# Fitting a nanobody to the aromatic and basic surface of curlin

This site on curlin from Hyphomicrobiales posed a mixed chemical problem. Its strands exposed a broad face of aromatic rings, bordered by a helix and a patch of lysines and arginines. A nanobody had to cover the oily surface while accommodating positive charges right beside it. All structures and effects on binding described here were inferred by computation, and none was measured.

Target sequence: MTSRITNTMMAALAAALIASTALPDPASAGGSVSFSHTPSSDRSVRALRAGLQFYSLYKGLKNGANIRQRGWNNAAGIAQYGSGNQGIIRQKGSGHSATLRQTGKENAYGIFQFGKNTSANVSQYGNGQAGTTFQFGW

Starting nanobody: EVQLQESGGGLVQAGGSLRLSCAASGSLSSFDFAGWYRQAPGKQREVVAVIDILGIPYYVDSVKGRFTISRDNAKNTVYLQMNSLKPEDTAVYYCNVEFDTDDKPGEWGKGTLVTVSS

Co-folded model of the target and the binder:
Amino acid sequence: MTSRITNTMMAALAAALIASTALPDPASAGGSVSFSHTPSSDRSVRALRAGLQFYSLYKGLKNGANIRQRGWNNAAGIAQYGSGNQGIIRQKGSGHSATLRQTGKENAYGIFQFGKNTSANVSQYGNGQAGTTFQFGW
Amino acid sequence: EVQLQESGGGLVQAGGSLRLSCAASGSLSSFDFAGWYRQAPGKQREVVAVIDILGIPYYVDSVKGRFTISRDNAKNTVYLQMNSLKPEDTAVYYCNVEFDTDDKPGEWGKGTLVTVSS
């Protein structure tokens, strides 16, 4: 069974890039970070896949595509083409946007977004790949 | 209610080491995400290091090889080991954590001052 969440009308395409001048920071006192981990060695890929599987069991997630959203103005979508793919999107906070496309077999990816106004657009093409993207905005 | 307590800051000479701790008190024992950030006078707060829910650490380039982030889930504590300190590392260091529960927003600590003299 494949879960799919439709896009919301409020989907946002924005990388949180904060640049400020010497002026007071009226709405941009925050910042953001984005880190991705996409290993290429077989050993590291297996370790990351195992980590994502453990996370899924710990959180009670089913196989396939899983989206968990808390807060408001968050948008997420997962498209899976092929078999055995595991996609996870978790958004907590406000204004996050994430898309994940997986094409092929046995790929795994997790997108984790916290705080405010982060944006991620991830595509995996191939077999047996693994990766994560972590973002925090403040 | 959870409160964050940073400790371990202070004055140290260049080349020295400090270990920062960020402990959460209260009923929550798990972090989904934790990190250390710093703010020098007149600058914006910037990331130093983060550790995600899978235990994977990430570092800004300026501290790679010198700083190590770690977590102790039994003590509900996040650490930043800072070695080979430089004067440009001088800042107030803040921890930020995101908790495992969806019912509570992430939390910033109050900060601990690190001063590195030349």

Residues are numbered sequentially along each chain, without an antibody numbering scheme. Every mutation was in the binder, and each candidate was built on and compared with the working design, the best one up to that point.

## The CDR3 loop and the tip of CDR2

The first candidate changed Glu98 to Tyr in CDR3. The glutamate had formed a salt bridge with target Lys92 and rested against target Phe114. The mutation was expected to reduce affinity sharply. No reliable binding pose emerged, so the tyrosine's contacts could not be read. A bulky neutral ring may have suited this border of the basic patch less well than a flexible acid.

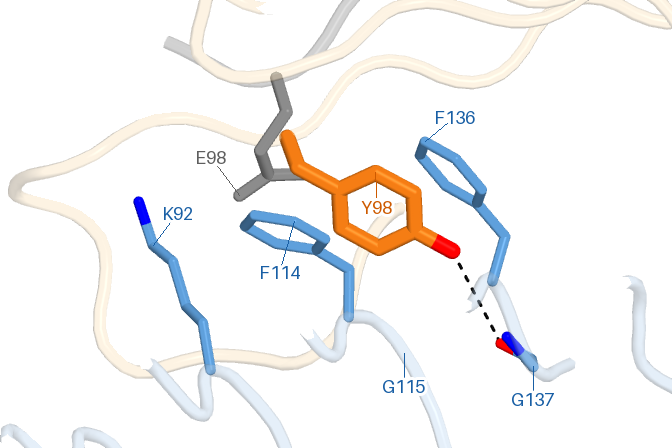
Binder Glu98 to Tyr near target Lys92, Phe114 and Phe136, with the old side chain gray, the new one orange and target residues blue. Each close-up shows one of several predicted models, with close polar atoms joined by dashes; a bond that most other predictions lack is treated as absent in the text.

Leu54 to Asn was combined with Thr101 to Ile. The leucine had lain against Gly51 and Leu52 of the target helix, and the threonine had made a backbone hydrogen bond to target Lys92. A large reduction in affinity was expected, and this binder could not be placed with confidence either. A polar amide on a nonpolar stretch of helix was a plausible cost, but the two mutations were not tested separately.

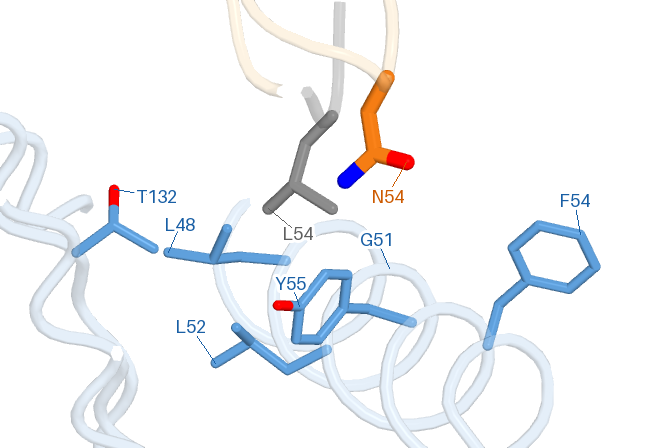
Binder Leu54 to Asn, laid onto the earlier design's pose, near target Leu48, Gly51, Leu52 and Tyr55.

Asp100 to Ser replaced an acid that had hydrogen-bonded to target Tyr58 and paired with target Lys59. Affinity was expected to stay about the same, and the mutation was not kept. Serine preserved the bond to the tyrosine and made backbone hydrogen bonds to target Lys59 and Arg90, which suggested that a small polar residue could stand in for the charge here.

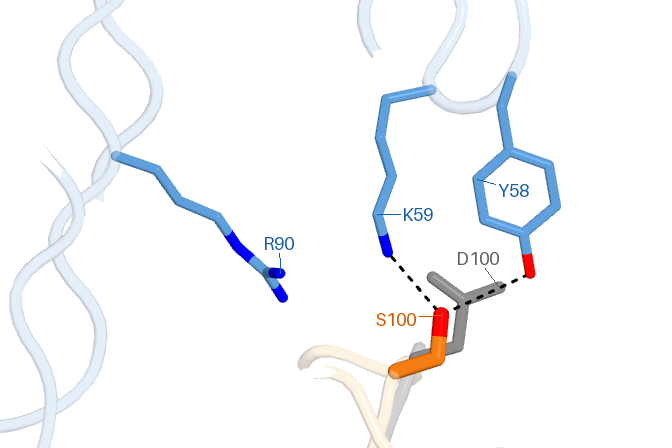
Binder Asp100 to Ser with target Tyr58, Lys59 and Arg90.

Asp102 to Gly removed a side chain that had leaned on target Arg70 and formed a salt bridge with target Arg90. This was expected to reduce affinity greatly. Glycine made a backbone hydrogen bond to target Lys92, but contacts disappeared elsewhere, including those of binder Val50 with target Phe134 and binder Asp100 with target Tyr58. The aspartate probably helped anchor the loop against the arginines.

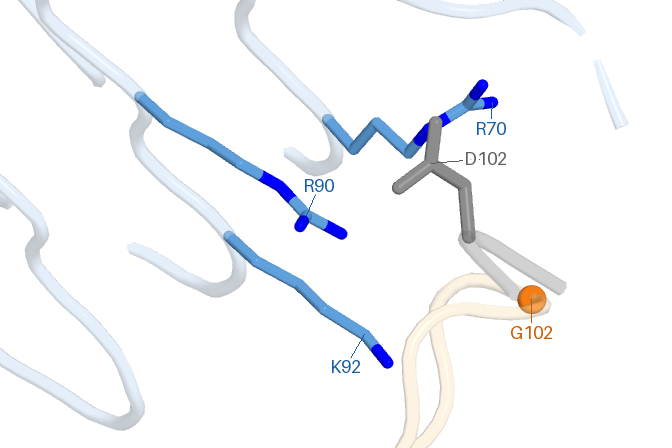
Binder Asp102 to Gly with target Arg70, Arg90 and Lys92.

## CDR1 and CDR2 over the aromatic face

Phe33 to Leu and Ile53 to Phe came together. Binder Phe33 had touched target Phe114, Phe134 and Phe136, while binder Ile53 had touched target Tyr55. The pair was expected to enhance affinity and became the working design. The leucine gave up target Phe136, but the new phenylalanine reached from target Tyr55 across to Phe112 and Phe134. A ring linking the helix to the strands may have filled this space better, although neither mutation could be credited alone.

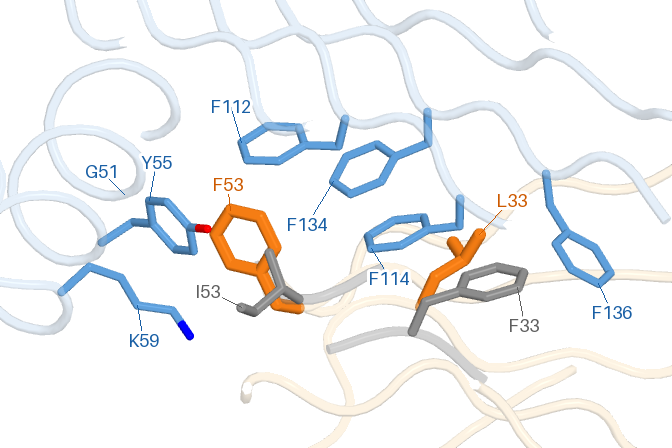
Binder Ile53 to Phe and Phe33 to Leu among target Tyr55, Phe112, Phe114, Phe134 and Phe136.

Asp32 to Glu lengthened a CDR1 acid that, in the new working design, paired with target Arg90 and lay against target Phe114. Enhanced affinity was expected, and the mutation was carried forward. Glutamate kept both partners and added a salt bridge to target Lys59 and a hydrogen bond to target Tyr55. The extra methylene likely let the carboxylate reach the helix without leaving the arginine.

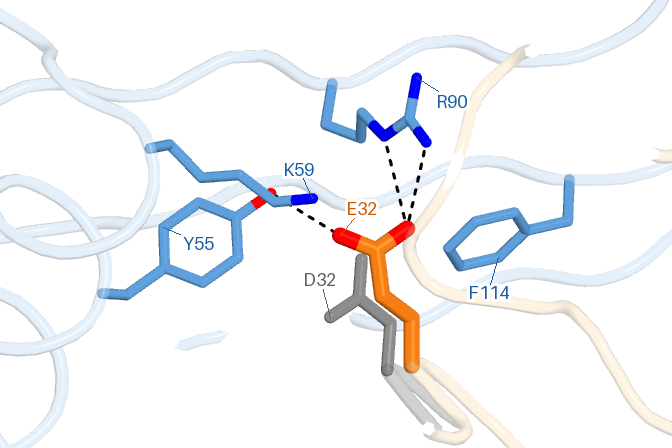
Binder Asp32 to Glu with target Tyr55, Lys59, Arg90 and Phe114.

The next candidate carried Leu33 to Ile and Asp52 to Glu. Both original residues had contacted target Phe134, and the leucine also met target Phe114. The combination was expected to reduce affinity and was set aside. The new side chains had the same partners as the old, so the contacts did not explain the loss.

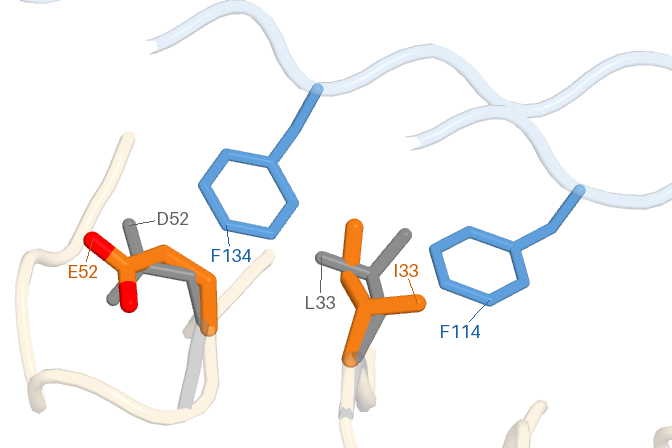
Binder Leu33 to Ile and Asp52 to Glu near target Phe114 and Phe134, with the old binder laid onto the new pose.

Phe53 to Tyr added a hydroxyl to the ring seated among target Tyr55, Phe112 and Phe134, while Asp102 to Glu extended the acid beside target Arg70 and Arg90. Together they were expected to reduce affinity substantially. Both residues kept their partners, but the binder shifted on the target. Either a hydroxyl in a nonpolar space or a longer acid could have prompted that movement.

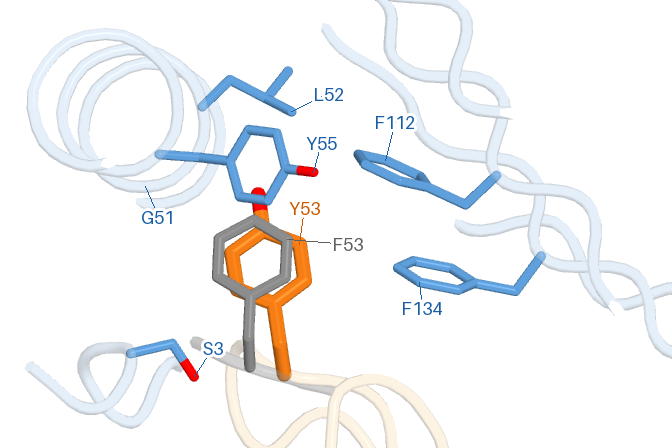
Binder Phe53 to Tyr with target Tyr55, Phe112 and Phe134.

## Around target Lys92 and the neighbouring rings

Glu98 to Tyr returned alongside Phe99 to Leu. The glutamate had paired with target Lys92 and touched target Phe114, and the phenylalanine had made a backbone hydrogen bond to the same lysine. Expected affinity fell steeply. The tyrosine still met target Phe114, but the salt bridge was gone, the leucine only grazed the lysine, and binder Thr101 lost its backbone bond to it. The loop appeared to have loosened, consistent with the earlier result for Glu98 to Tyr alone.

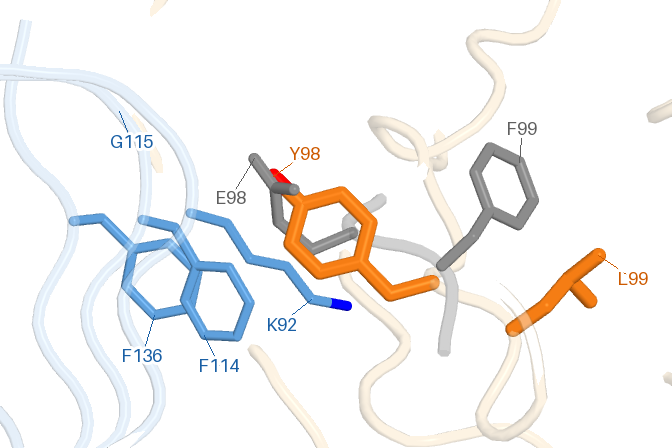
Binder Glu98 to Tyr and Phe99 to Leu near target Lys92, Phe114 and Phe136.

Asp100 to Ala altered a residue whose contact by this stage was a backbone hydrogen bond to target Lys59. The mutation was expected to reduce affinity. Alanine kept that bond and added another to target Arg90, while binder Glu98 lost its salt bridge to target Lys92 and met target Phe136. Since serine had been tolerated, the missing polar group was a likelier cause than the missing charge.

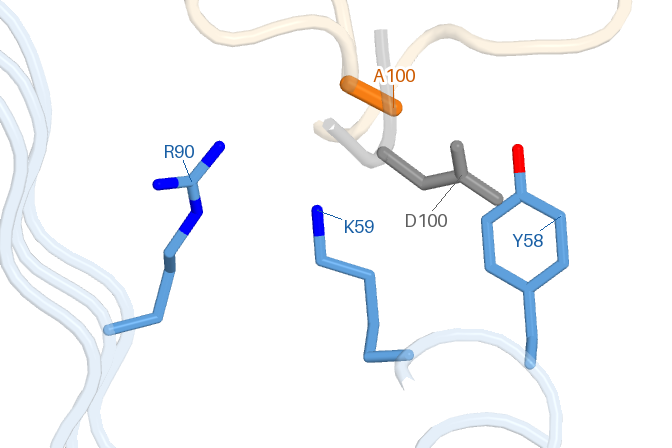
Binder Asp100 to Ala with target Tyr58, Lys59 and Arg90.

Asn96 to Trp was paired with Phe99 to Tyr. The asparagine had rested on target Phe136, and the phenylalanine had its backbone bond to target Lys92. The expected result was a much lower affinity. Both contacts survived, but binder Tyr37 lost target Phe136 and Trp138, and binder Trp108 also lost that tryptophan. The large new indole may have crowded these framework residues away, though its effect was not isolated.

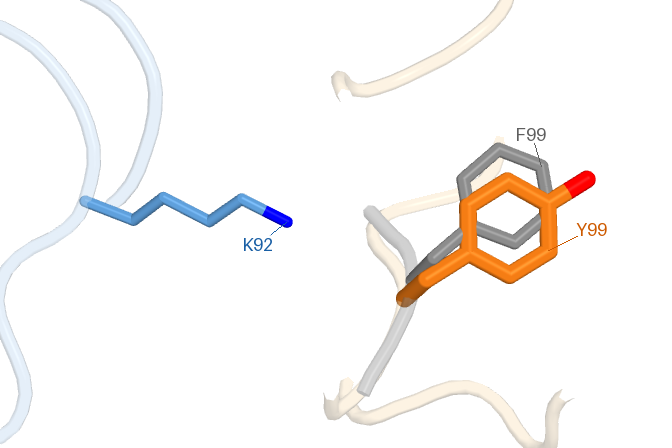
Binder Phe99 to Tyr beside target Lys92.

Leu33 to Tyr and Asp52 to Tyr put rings at two positions that had touched target Phe134, the first also touching target Phe114. This candidate was expected to reduce affinity. Binder Tyr33 met target Phe134 and Phe136, and binder Tyr52 met target Phe112 and Phe134 while hydrogen-bonding to target Thr132. Binder Phe53, however, lost target Phe134. The added rings may have competed for surface that was already well covered.

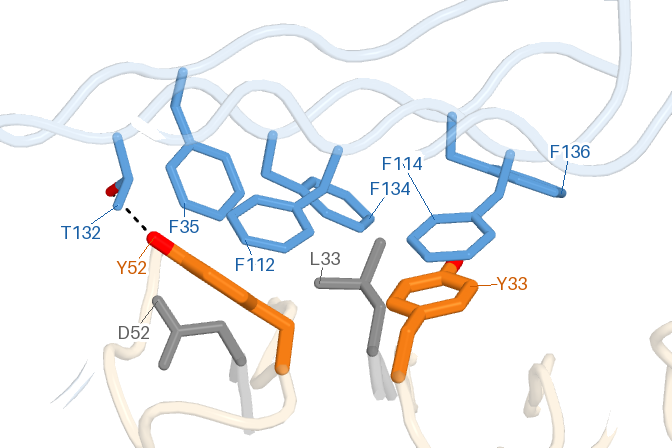
Binder Leu33 to Tyr and Asp52 to Tyr among target Phe112, Phe114, Thr132, Phe134 and Phe136.

Phe99 to Glu and Pro105 to Lys introduced opposite charges into CDR3. The phenylalanine had a backbone bond to target Lys92, which the proline only brushed. The pair was expected to reduce affinity severely. The glutamate scarcely reached that target residue, the new lysine found no stable partner, and the pose moved, separating binder Asn96 from target Phe136 and binder Tyr37 from target Trp138. One or both original residues may have supported the loop's shape.

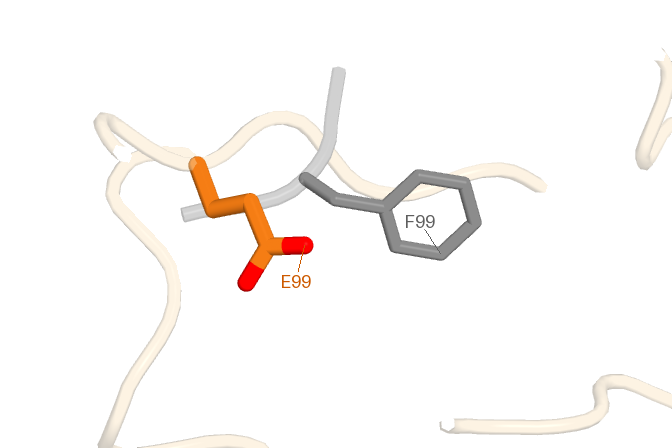
Binder Phe99 to Glu, with no target residue near enough to be drawn.

## CDR2 between the target helix and strands

Phe53 to Asp exchanged the ring contacting target Tyr55, Phe112 and Phe134 for a short acid. A large drop in affinity was expected. Aspartate made only glancing contact with target Tyr55 and Phe134, and binder Leu33 lost the latter as well. This single mutation supported the inference that the aromatic cluster favored nonpolar bulk and offered little to a carboxylate at this position.

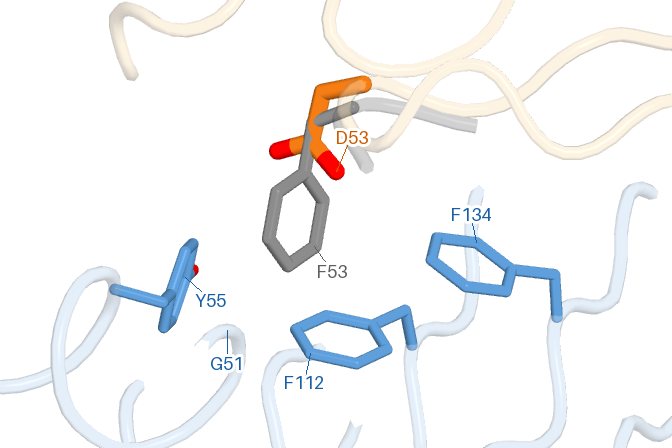
Binder Phe53 to Asp with target Gly51, Tyr55, Phe112 and Phe134.

Leu54 to Phe was tried with Asp102 to Gly. The leucine had touched target Gly51, and the aspartate had engaged target Arg70 and Arg90. The candidate was expected to reduce affinity. In a shifted pose, the new ring spread over target Gly51, Leu52, Tyr55, Phe112, Thr132 and Phe134, while binder Phe53 lost both of those phenylalanines. Glycine again made a backbone bond to target Lys92. The broader packing apparently did not offset the displaced neighbour and the lost salt bridge.

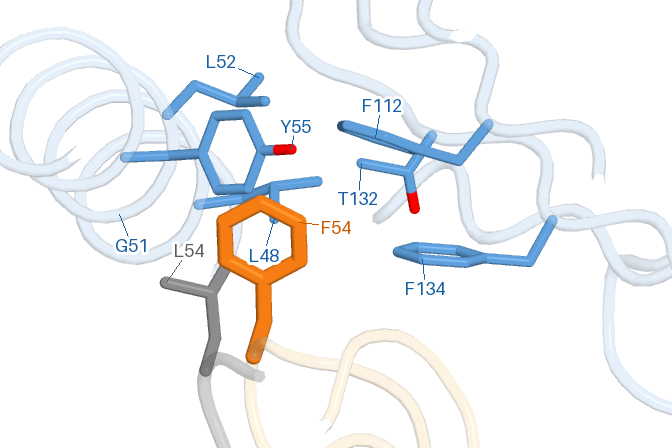
Binder Leu54 to Phe near target Gly51, Leu52, Tyr55, Phe112, Thr132 and Phe134.

Asp52 to Ser and Asp100 to Ser removed two acids, the first lying against target Phe134 and the second making a backbone bond to target Lys59. They were expected to enhance affinity, and both entered the working design. Binder Ser52 stayed on the ring, while binder Ser100 made backbone bonds to target Lys59 and Arg90 and a further hydrogen bond to the lysine. Binder Leu33 gained target Phe35, although binder Glu98 lost its salt bridge to target Lys92. Removing a charge from the aromatic face may have helped, given that Asp100 to Ser alone had been neutral, but that comparison came from an earlier design.

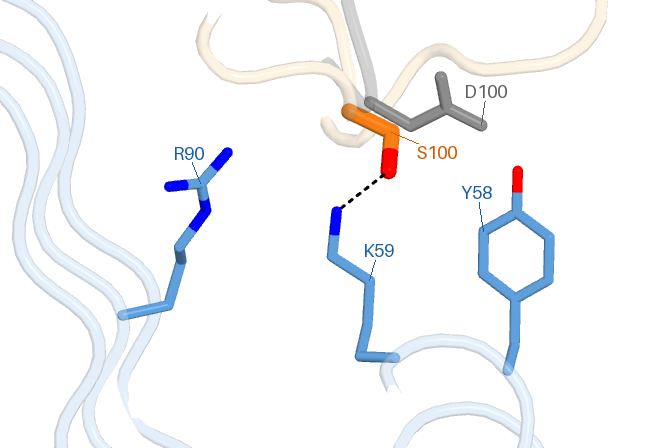
Binder Asp100 to Ser beside target Tyr58, Lys59 and Arg90.

Ser52 to Asn then enlarged the residue resting on target Phe134. Little change in affinity was expected, so serine stayed. Asparagine reached target Phe35 as well, but binder Glu32 lost its salt bridge to target Lys59, binder Leu33 lost target Phe134, and binder Leu54 lost target Thr132. The gain and losses may have roughly cancelled.

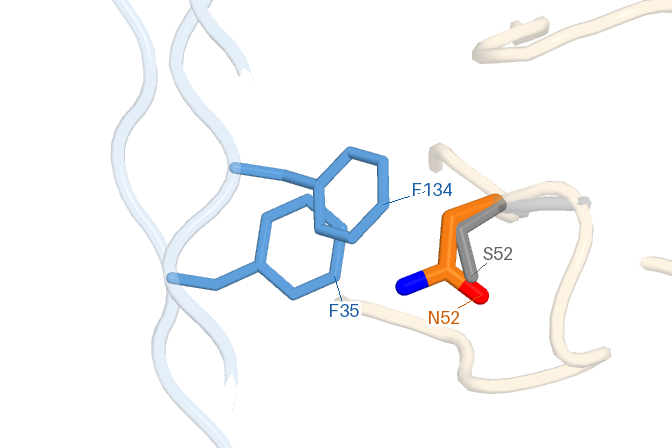
Binder Ser52 to Asn with target Phe35 and Phe134.

Binder Tyr58 to Arg and Glu98 to Lys added positive charge at separate spots. The tyrosine had covered target Val33 and Phe35, and the glutamate had lain against target Phe114 and Phe136. This was expected to reduce affinity considerably. Arginine kept target Phe35 and bonded to the backbone of target Ser36, and lysine kept both rings. Elsewhere, binder Glu32 lost its salt bridge to target Lys59, and binder Lys104 lost its backbone bond to target Lys92. Repulsion from the basic patch was a plausible cause, as was the loss of the tyrosine ring.

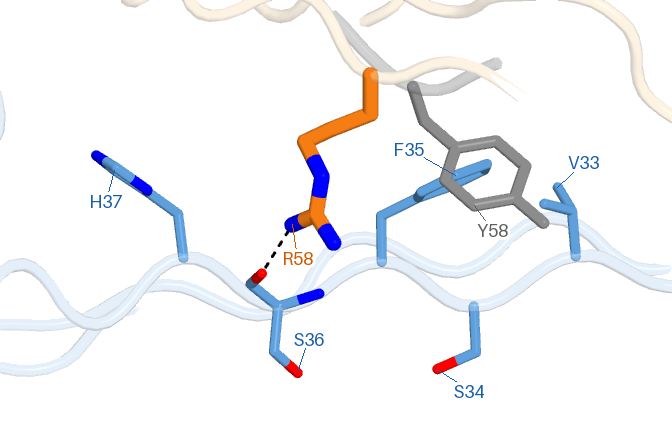
Binder Tyr58 to Arg near target Val33, Phe35, Ser36 and His37.

## The whole interface

The best design overall carried Asp32 to Glu, Phe33 to Leu, Asp52 to Ser, Ile53 to Phe and Asp100 to Ser. Together these mutations were expected to enhance affinity greatly over the starting nanobody, and the interface was predicted with confidence.

Final nanobody: EVQLQESGGGLVQAGGSLRLSCAASGSLSSFELAGWYRQAPGKQREVVAVISFLGIPYYVDSVKGRFTISRDNAKNTVYLQMNSLKPEDTAVYYCNVEFSTDDKPGEWGKGTLVTVSS

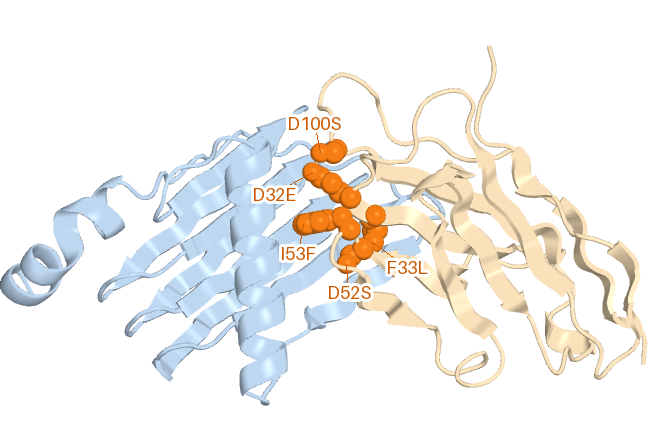
The final complex, with the target pale blue, the binder pale orange and the side chains that differ from the start as orange spheres.

On the aromatic face, the predictions favored a phenylalanine at binder position 53, spanning target Tyr55, Phe112 and Phe134. Its preferred company was modest in size: leucines at binder positions 33 and 54, and a small neutral polar residue at 52. Binder Tyr37, Asn96 and Trp108 covered the area around target Phe136 and Trp138, while binder Val47, Val50, Ile56 and Tyr58 covered the strand bearing target Phe35.

At the basic patch, the predictions favored well-placed acids: binder Glu32 reaching target Lys59 and Arg90, and binder Asp102 beside target Arg70 and Arg90. Glutamate remained the preferred residue at binder position 98, even though its salt bridge was absent from the final model. Serine sufficed at binder position 100, within a CDR3 loop that held target Lys92 through backbone hydrogen bonds.

The clearest things to avoid in the binder were an aspartate at 53, a tyrosine at 98, a glycine at 102 and, less strongly, an alanine at 100. With less certainty, because the mutations came in pairs, the predictions also disfavored extra rings crowding the aromatic face, changes to binder Phe99 or Pro105, and added positive charge near the target's lysines and arginines.